The target was a small phage tail protein, or possibly a single domain of one.

Target sequence: MAKTCTTSEGDLLDTLCQHYYGHLTGTVEAVLDANQGLANEAQPFRAGVRILLPELPMTASETLQLWD

The binding site took in a helical stretch, its neighbouring loops and the target's C-terminal end. The binder was a nanobody of 119 residues, with three binding loops (CDR1, CDR2 and CDR3) on a supporting framework.

Starting design: EVQLVESGGGLVQAGGSLRLSCAASGFTVSDYLIYWYRQAPGKQRVVVASINIFGQTRYSNSVKGRFTISRDNAKNTVYLQMNSLKPEDTAVYYCARSDLRGGGLGLHWGQGTQVTVSS

The predicted pose of the binder on its target:
């Protein structure tokens, strides 16, 4: 089920994806695909950009956190 | 005020089980990526499990198949079910919430709960 977020001033798309999904494998691409015109928005984002966050299939993925 | 309070730690024999709880206040657990970290003596904090805003879970290789992260949205609580415990699982366990901080990521931490697994 998709969810929506609204950016704060200075947000970066990859940071948002890490925050919500917990990884970057295919997440940035999926968010760009779900949000027409988002690729043309300057980053860092201004506050108030609404972004649809699609639910992605569960797959094996690497994360940026230090895992045990 | 954002708070995370862990409970359920204790002393258990190898092969035993424990369930840790992370009671959250000041935010809704289903709106955030939640981690369980652990810190063994003399080591850095490392993540062992996570649950994202969609309820999708991740596990470290060291705990996969033995630990299960879950959440109960009605109780605003995240759990870590730990089965087949080993002495190597001895650590302080922390829950943490992902946090956006001015162009970067941070974490809100709980205070931790001690788990000790005897051989």

Numbering runs sequentially along each chain, and all edits were to the binder. At the start, CDR1 and CDR3 converged on target H19, CDR2 lay across target Y20 and Y21, and the framework met target Q65 to D68. All structures and binding effects here were computed rather than measured.

## Design 1: positions 33, 54 and 58

The first design combined L to F at position 33, F to P at position 54 and R to P at position 58. Per the model, this probably lowered affinity sharply, and no reliable pose emerged. In CDR1, L33 had touched target H19 and G22. In CDR2, F54 had nestled among target K3, Y21 and L53, while R58 hydrogen-bonded to target H23 and S61. Two prolines may have distorted that loop, but no single edit could be blamed.

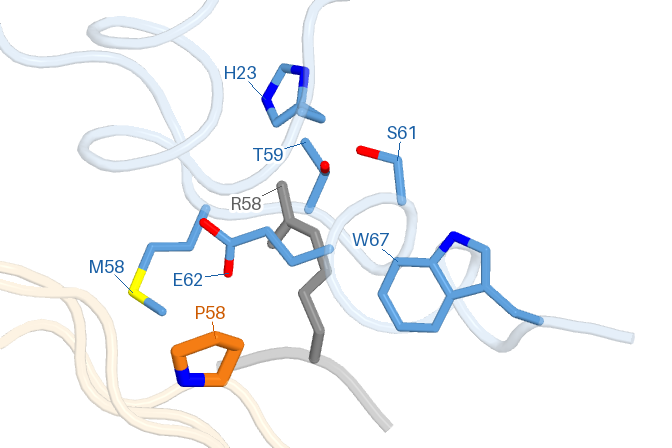
R to P at position 58, with the old side chain in gray, the new one in orange and target residues, including H23, S61 and W67, in blue. Dashes in these pictures mark polar contacts in a single prediction; the description keeps to bonds found in a majority of the models.

## Design 2: position 103

With G to A at position 103 of the starting design, the predicted verdict was impaired binding. This CDR3 glycine had only grazed target G10, L12 and T15, and alanine made no consistent contact. The loop may have needed glycine's backbone freedom.

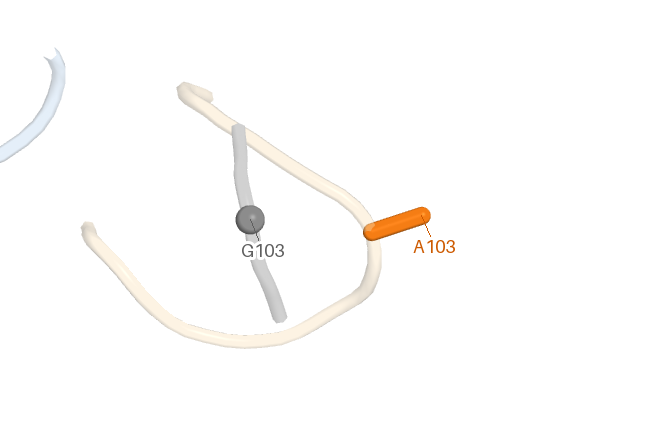
G to A at position 103, with the old binder laid onto the new pose and no target residue near enough to draw.

## Design 3: position 33

When L to H at position 33 was introduced into the starting design, modelled binding weakened. Leucine had rested against target H19 and G22, whereas histidine reached only G22. Farther away, binder R38 lost its salt bridge to target D68. A polar ring was probably a poorer fit here than a flexible, greasy side chain.

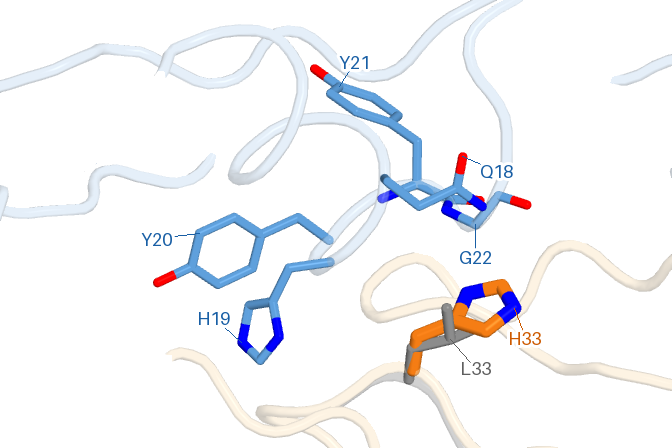
L to H at position 33, beside target Q18 to G22.

## Design 4: positions 52, 100 and 104

Together, N to F at position 52, L to Q at position 100 and G to N at position 104 greatly decreased predicted affinity, so the starting design stayed. The model could not place this binder with confidence. N52 in CDR2 had hydrogen-bonded to the backbone of target Y21, which a phenylalanine side chain cannot do. In CDR3, L100 had covered target T15 and H19, and G104 had skimmed T15. The edits' separate costs were unknown.

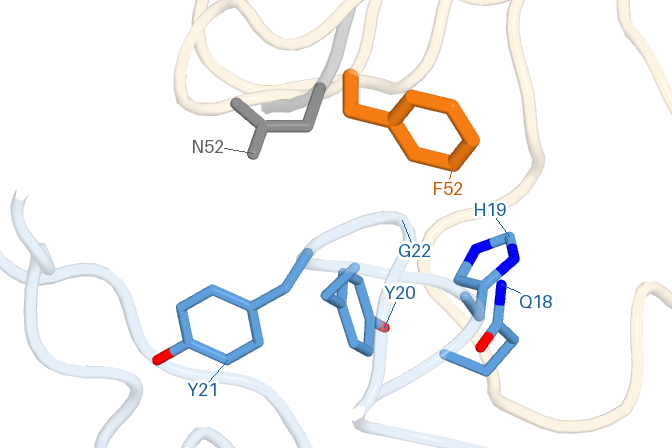
N to F at position 52, near target H19, Y20 and Y21.

## Design 5: position 54

Adding F to W at position 54 was predicted to make binding much tighter. Tryptophan kept phenylalanine's contacts with target K3, Y21, L53 and E55, reached target Y20 and hydrogen-bonded to the backbone of target M1. Its broader ring and NH donor probably suited this partly aromatic patch, outweighing a lost backbone hydrogen bond between binder I53 and target K3. This became the best design so far.

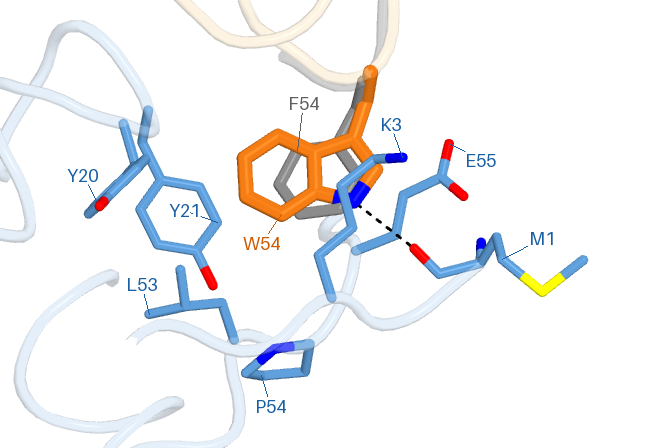
F to W at position 54, among target M1, K3, Y20, Y21 and L53.

## Design 6: position 58

Modelling suggested that, with R to D at position 58, the binder lost affinity, and the edit was dropped. Arginine had hydrogen-bonded to target T59 and S61 and leaned on target H23 and W67. The shorter aspartate touched target M58, S61 and L64 without those bonds. Binder N52 also lost its bond to target Y21, so the cost may have spread along CDR2.

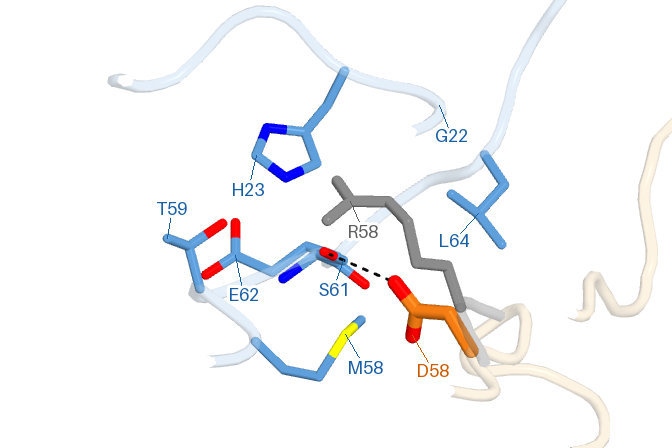
R to D at position 58, near target H23, M58, S61 and L64.

## Design 7: position 100

Per the model, L to I at position 100 probably lowered affinity a great deal, so leucine stayed. It had fitted against target T15, L16 and H19, while isoleucine gave no trustworthy pose. The two are equal in size, but isoleucine branches closer to the backbone, which suggested that shape mattered against this helix.

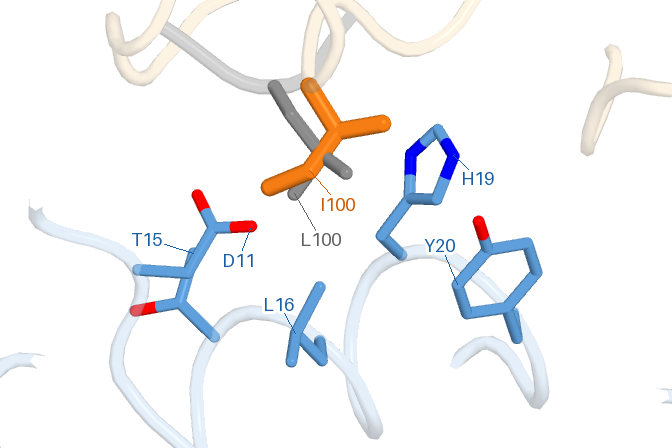
L to I at position 100, facing target T15, L16 and H19.

## Design 8: position 104

For G to H at position 104, the computed verdict was improved binding. Glycine had brushed target T15, and histidine had no lasting contact, so direct interactions did not explain the gain. The binder may have settled differently: its G103 backbone gained a hydrogen bond to target D11, its N61 gained one to target T63, and its V47 traded target W67 for L64. H104 joined W54 in the best design so far.

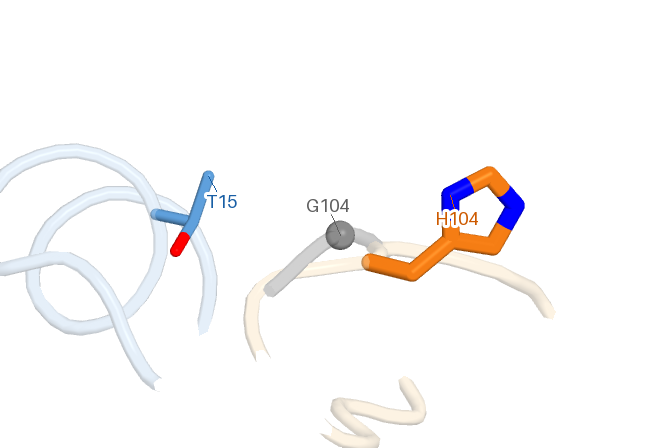
G to H at position 104, with target T15.

## Design 9: position 50

When S to F at position 50 was introduced, predicted binding was essentially unchanged. This CDR2 serine had hardly reached target L64, while phenylalanine pressed against target Y21, G22 and L64. Binder L33 lost its own contact with G22, perhaps offsetting the gain. The edit was not carried forward.

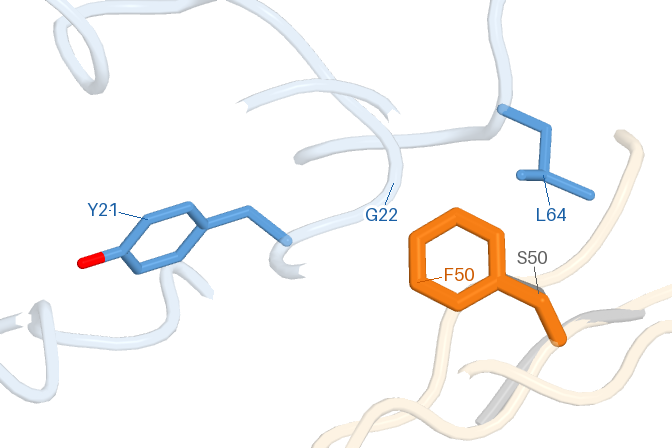
S to F at position 50, beside target Y21, G22 and L64.

## Design 10: position 98

Within CDR3, S to H at position 98 sharply decreased modelled affinity and was discarded. Serine had hydrogen-bonded to target H19. Histidine lay against that residue and bonded to its backbone, but binder L33 lost hold of both target H19 and G22. The bulky ring may have crowded the spot where the loops met.

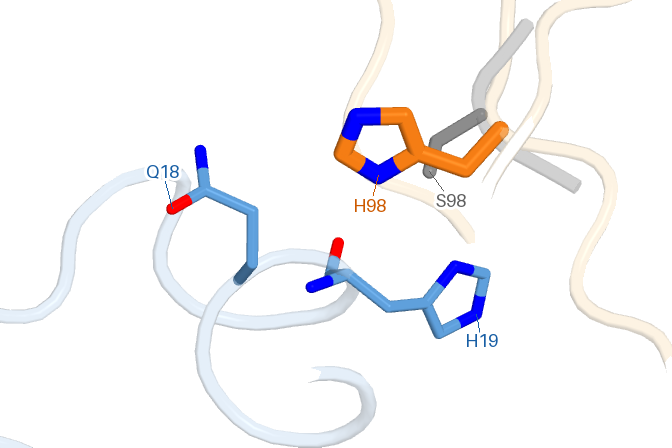
S to H at position 98, next to target Q18 and H19.

## Design 11: position 103

Adding G to H at position 103 made predicted binding weaker, so glycine remained. Its backbone had hydrogen-bonded to target G10 and D11, and histidine exchanged those bonds for a contact with target L12. As with alanine, a side chain here probably restricted the shapes CDR3 could take.

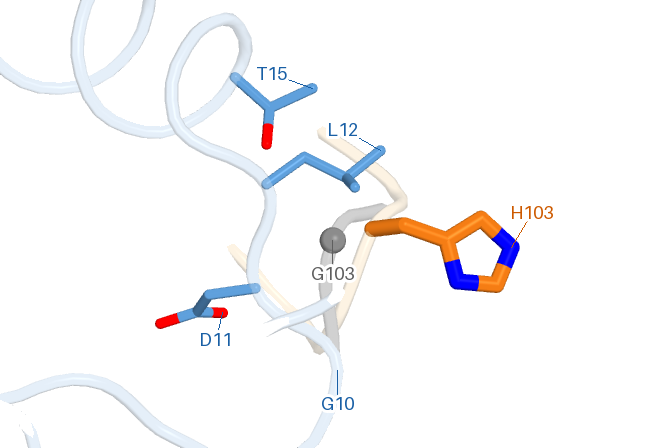
G to H at position 103, near target G10, D11, L12 and T15.

## Design 12: position 58

Modelling suggested that, with R to A at position 58, the binder retained about the same affinity. By now arginine touched target H23, E62 and L64 and bonded to the backbone of target S61 and T63. Alanine kept only L64, implying that arginine's other contacts brought little net benefit in this setting. The best design so far stood.

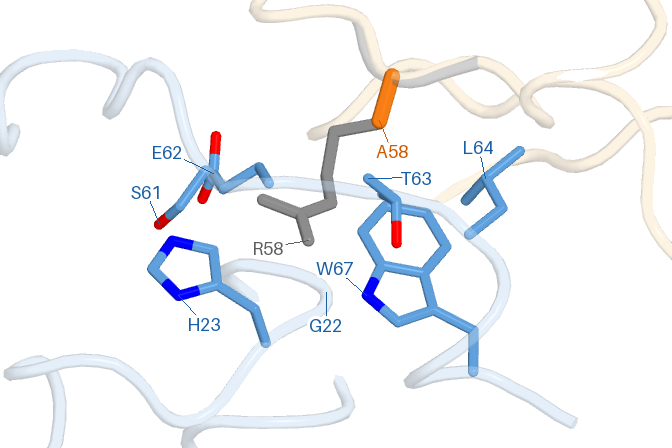
R to A at position 58, with target H23 and S61 to L64.

## Design 13: position 52

Per the model, N to D at position 52 probably left affinity about where it was, and the edit was not kept. Aspartate gave up asparagine's bond to the backbone of target Y21 and merely grazed target Y20. Binder L33 lost its contacts too, but binder Q56 gained a hydrogen bond to target E55, which may have compensated.

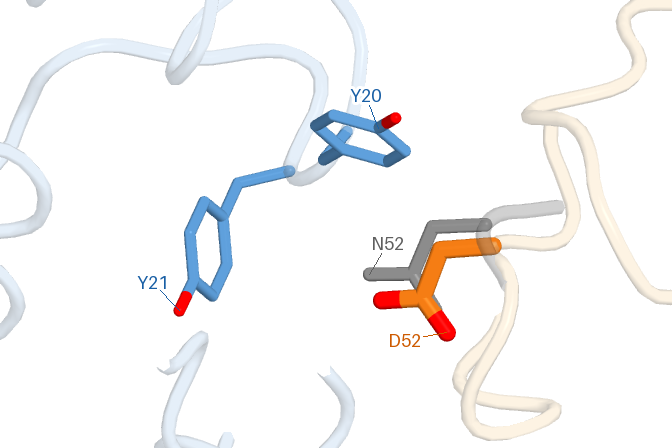
N to D at position 52, beside target Y20 and Y21.

## Design 14: positions 35, 50 and 58

With Y to L at position 35, S to F at position 50 and R to D at position 58, the predicted verdict was improved binding. Y35 in CDR1 had scarcely met target Q18, whereas leucine sat against target W67. F50 extended serine's glancing contact to cover target G22, M58, L64 and W67. D58 lost arginine's reach to target H23 but still hydrogen-bonded to target T63 and touched L64. Binder L33 and V47 also picked up target W67.

A hydrophobic cluster around that tryptophan plausibly explained the gain. Earlier, F50 alone had been neutral and D58 alone unfavorable, while L35 was never tested alone, so credit belonged to the combination. All three entered the best design so far.

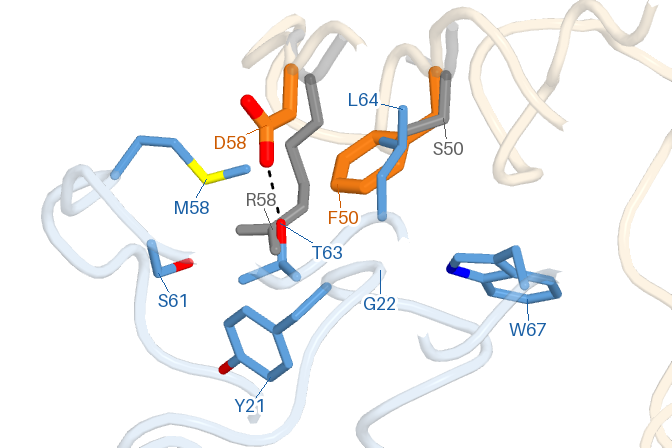
R to D at position 58 and S to F at position 50, among target G22, M58, T63, L64 and W67.

## Design 15: position 102

When G to Y at position 102 was introduced, modelled binding hardly moved, and glycine stayed. It had hovered at the edge of target E9, G10 and D11, while tyrosine rested on E9. An aromatic ring probably had little to gain from this acidic loop.

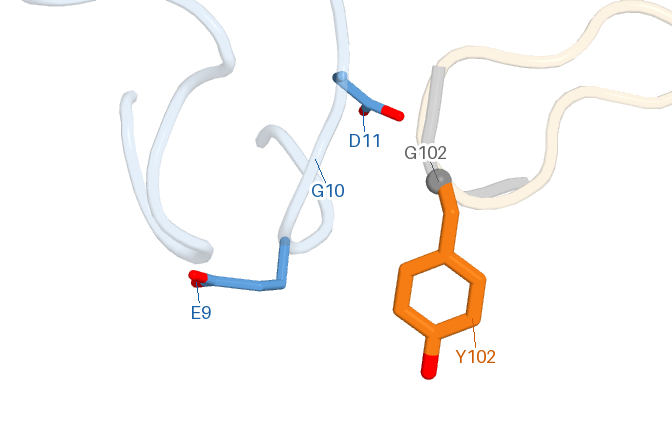
G to Y at position 102, near target E9, G10 and D11.

## Design 16: position 98

Changing S to D at position 98 did not appreciably alter predicted affinity, so serine was retained. Both residues hydrogen-bonded to target H19 and touched target W67, while nearby contacts were gained and lost. Aspartate was apparently compact enough to fit where histidine had not.

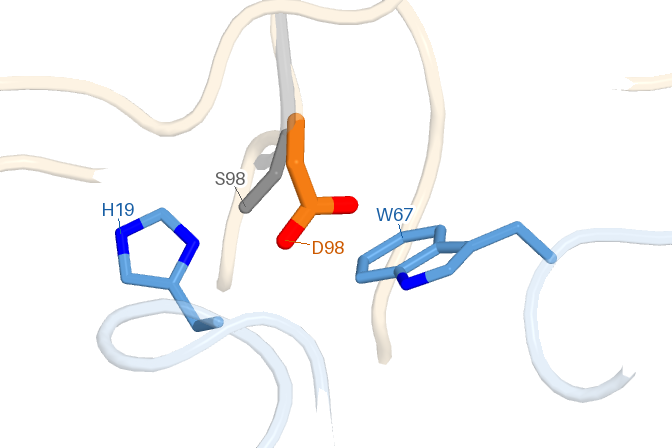
S to D at position 98, with target H19 and W67.

## Design 17: positions 31, 52 and 54

Adding D to Y at position 31, N to W at position 52 and W to D at position 54 was predicted to make binding far weaker, leaving no dependable pose. D31 in CDR1 had only skimmed target Y20, but N52 had bonded to target Y21 and W54 had covered the adjoining patch. Losing that ring and crowding position 52 were both plausible causes, though neither was isolated. None of the edits was kept.

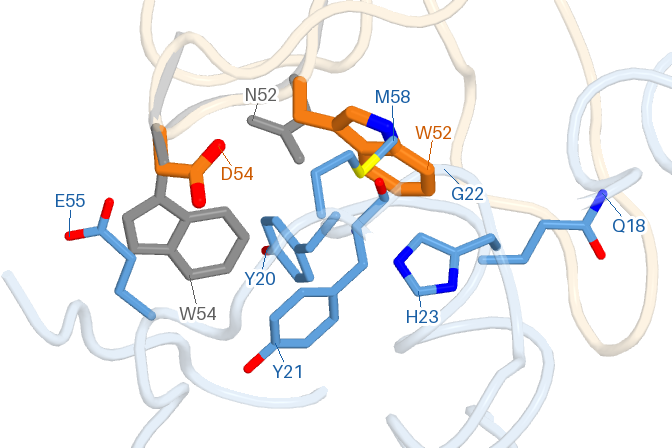
W to D at position 54 and N to W at position 52, laid onto the earlier design's pose near target Y20, Y21 and E55.

## What the target wants

Design 14 was the overall best, with a confident modelled interface and much better predicted binding than the start. It carried Y to L at position 35, S to F at position 50, F to W at position 54, R to D at position 58 and G to H at position 104.

Final design: EVQLVESGGGLVQAGGSLRLSCAASGFTVSDYLILWYRQAPGKQRVVVAFINIWGQTDYSNSVKGRFTISRDNAKNTVYLQMNSLKPEDTAVYYCARSDLRGGHLGLHWGQGTQVTVSS

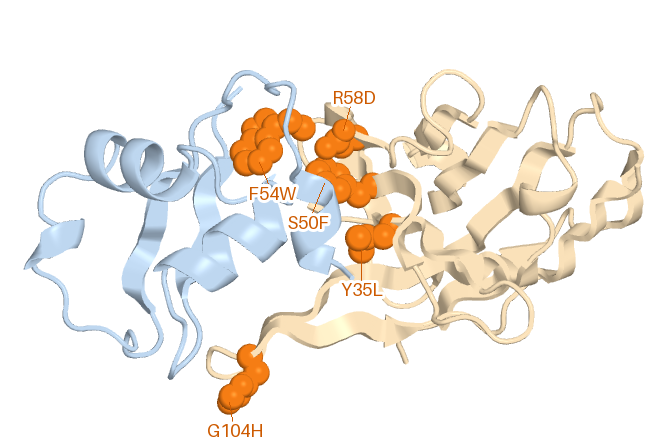
The final complex, with the target in pale blue, the binder in pale orange and the side chains that differ from the start as orange spheres.

The predictions favored a binder that held three patches. Around target K3, Y20 and Y21, they preferred tryptophan at position 54, a broad aromatic able to donate a hydrogen bond. Around target H19 and G22, they favored leucines at positions 33 and 100 and a small hydrogen-bonding residue, serine or aspartate, at 98. Around target L64 and W67, they favored hydrophobic L35 and F50 together with D58, although the preference at 58 seemed to depend on its surroundings. In CDR3, glycine at 103 and histidine at 104 did best, perhaps through loop shape.

The predictions tolerated aspartate at 52 and tyrosine at 102. They argued against histidine at 33 or 98, isoleucine at 100 and replacing glycine at 103. Less certainly, because those edits came in groups, they also warned against prolines in CDR2, large aromatics at 52 and giving up the ring at 54.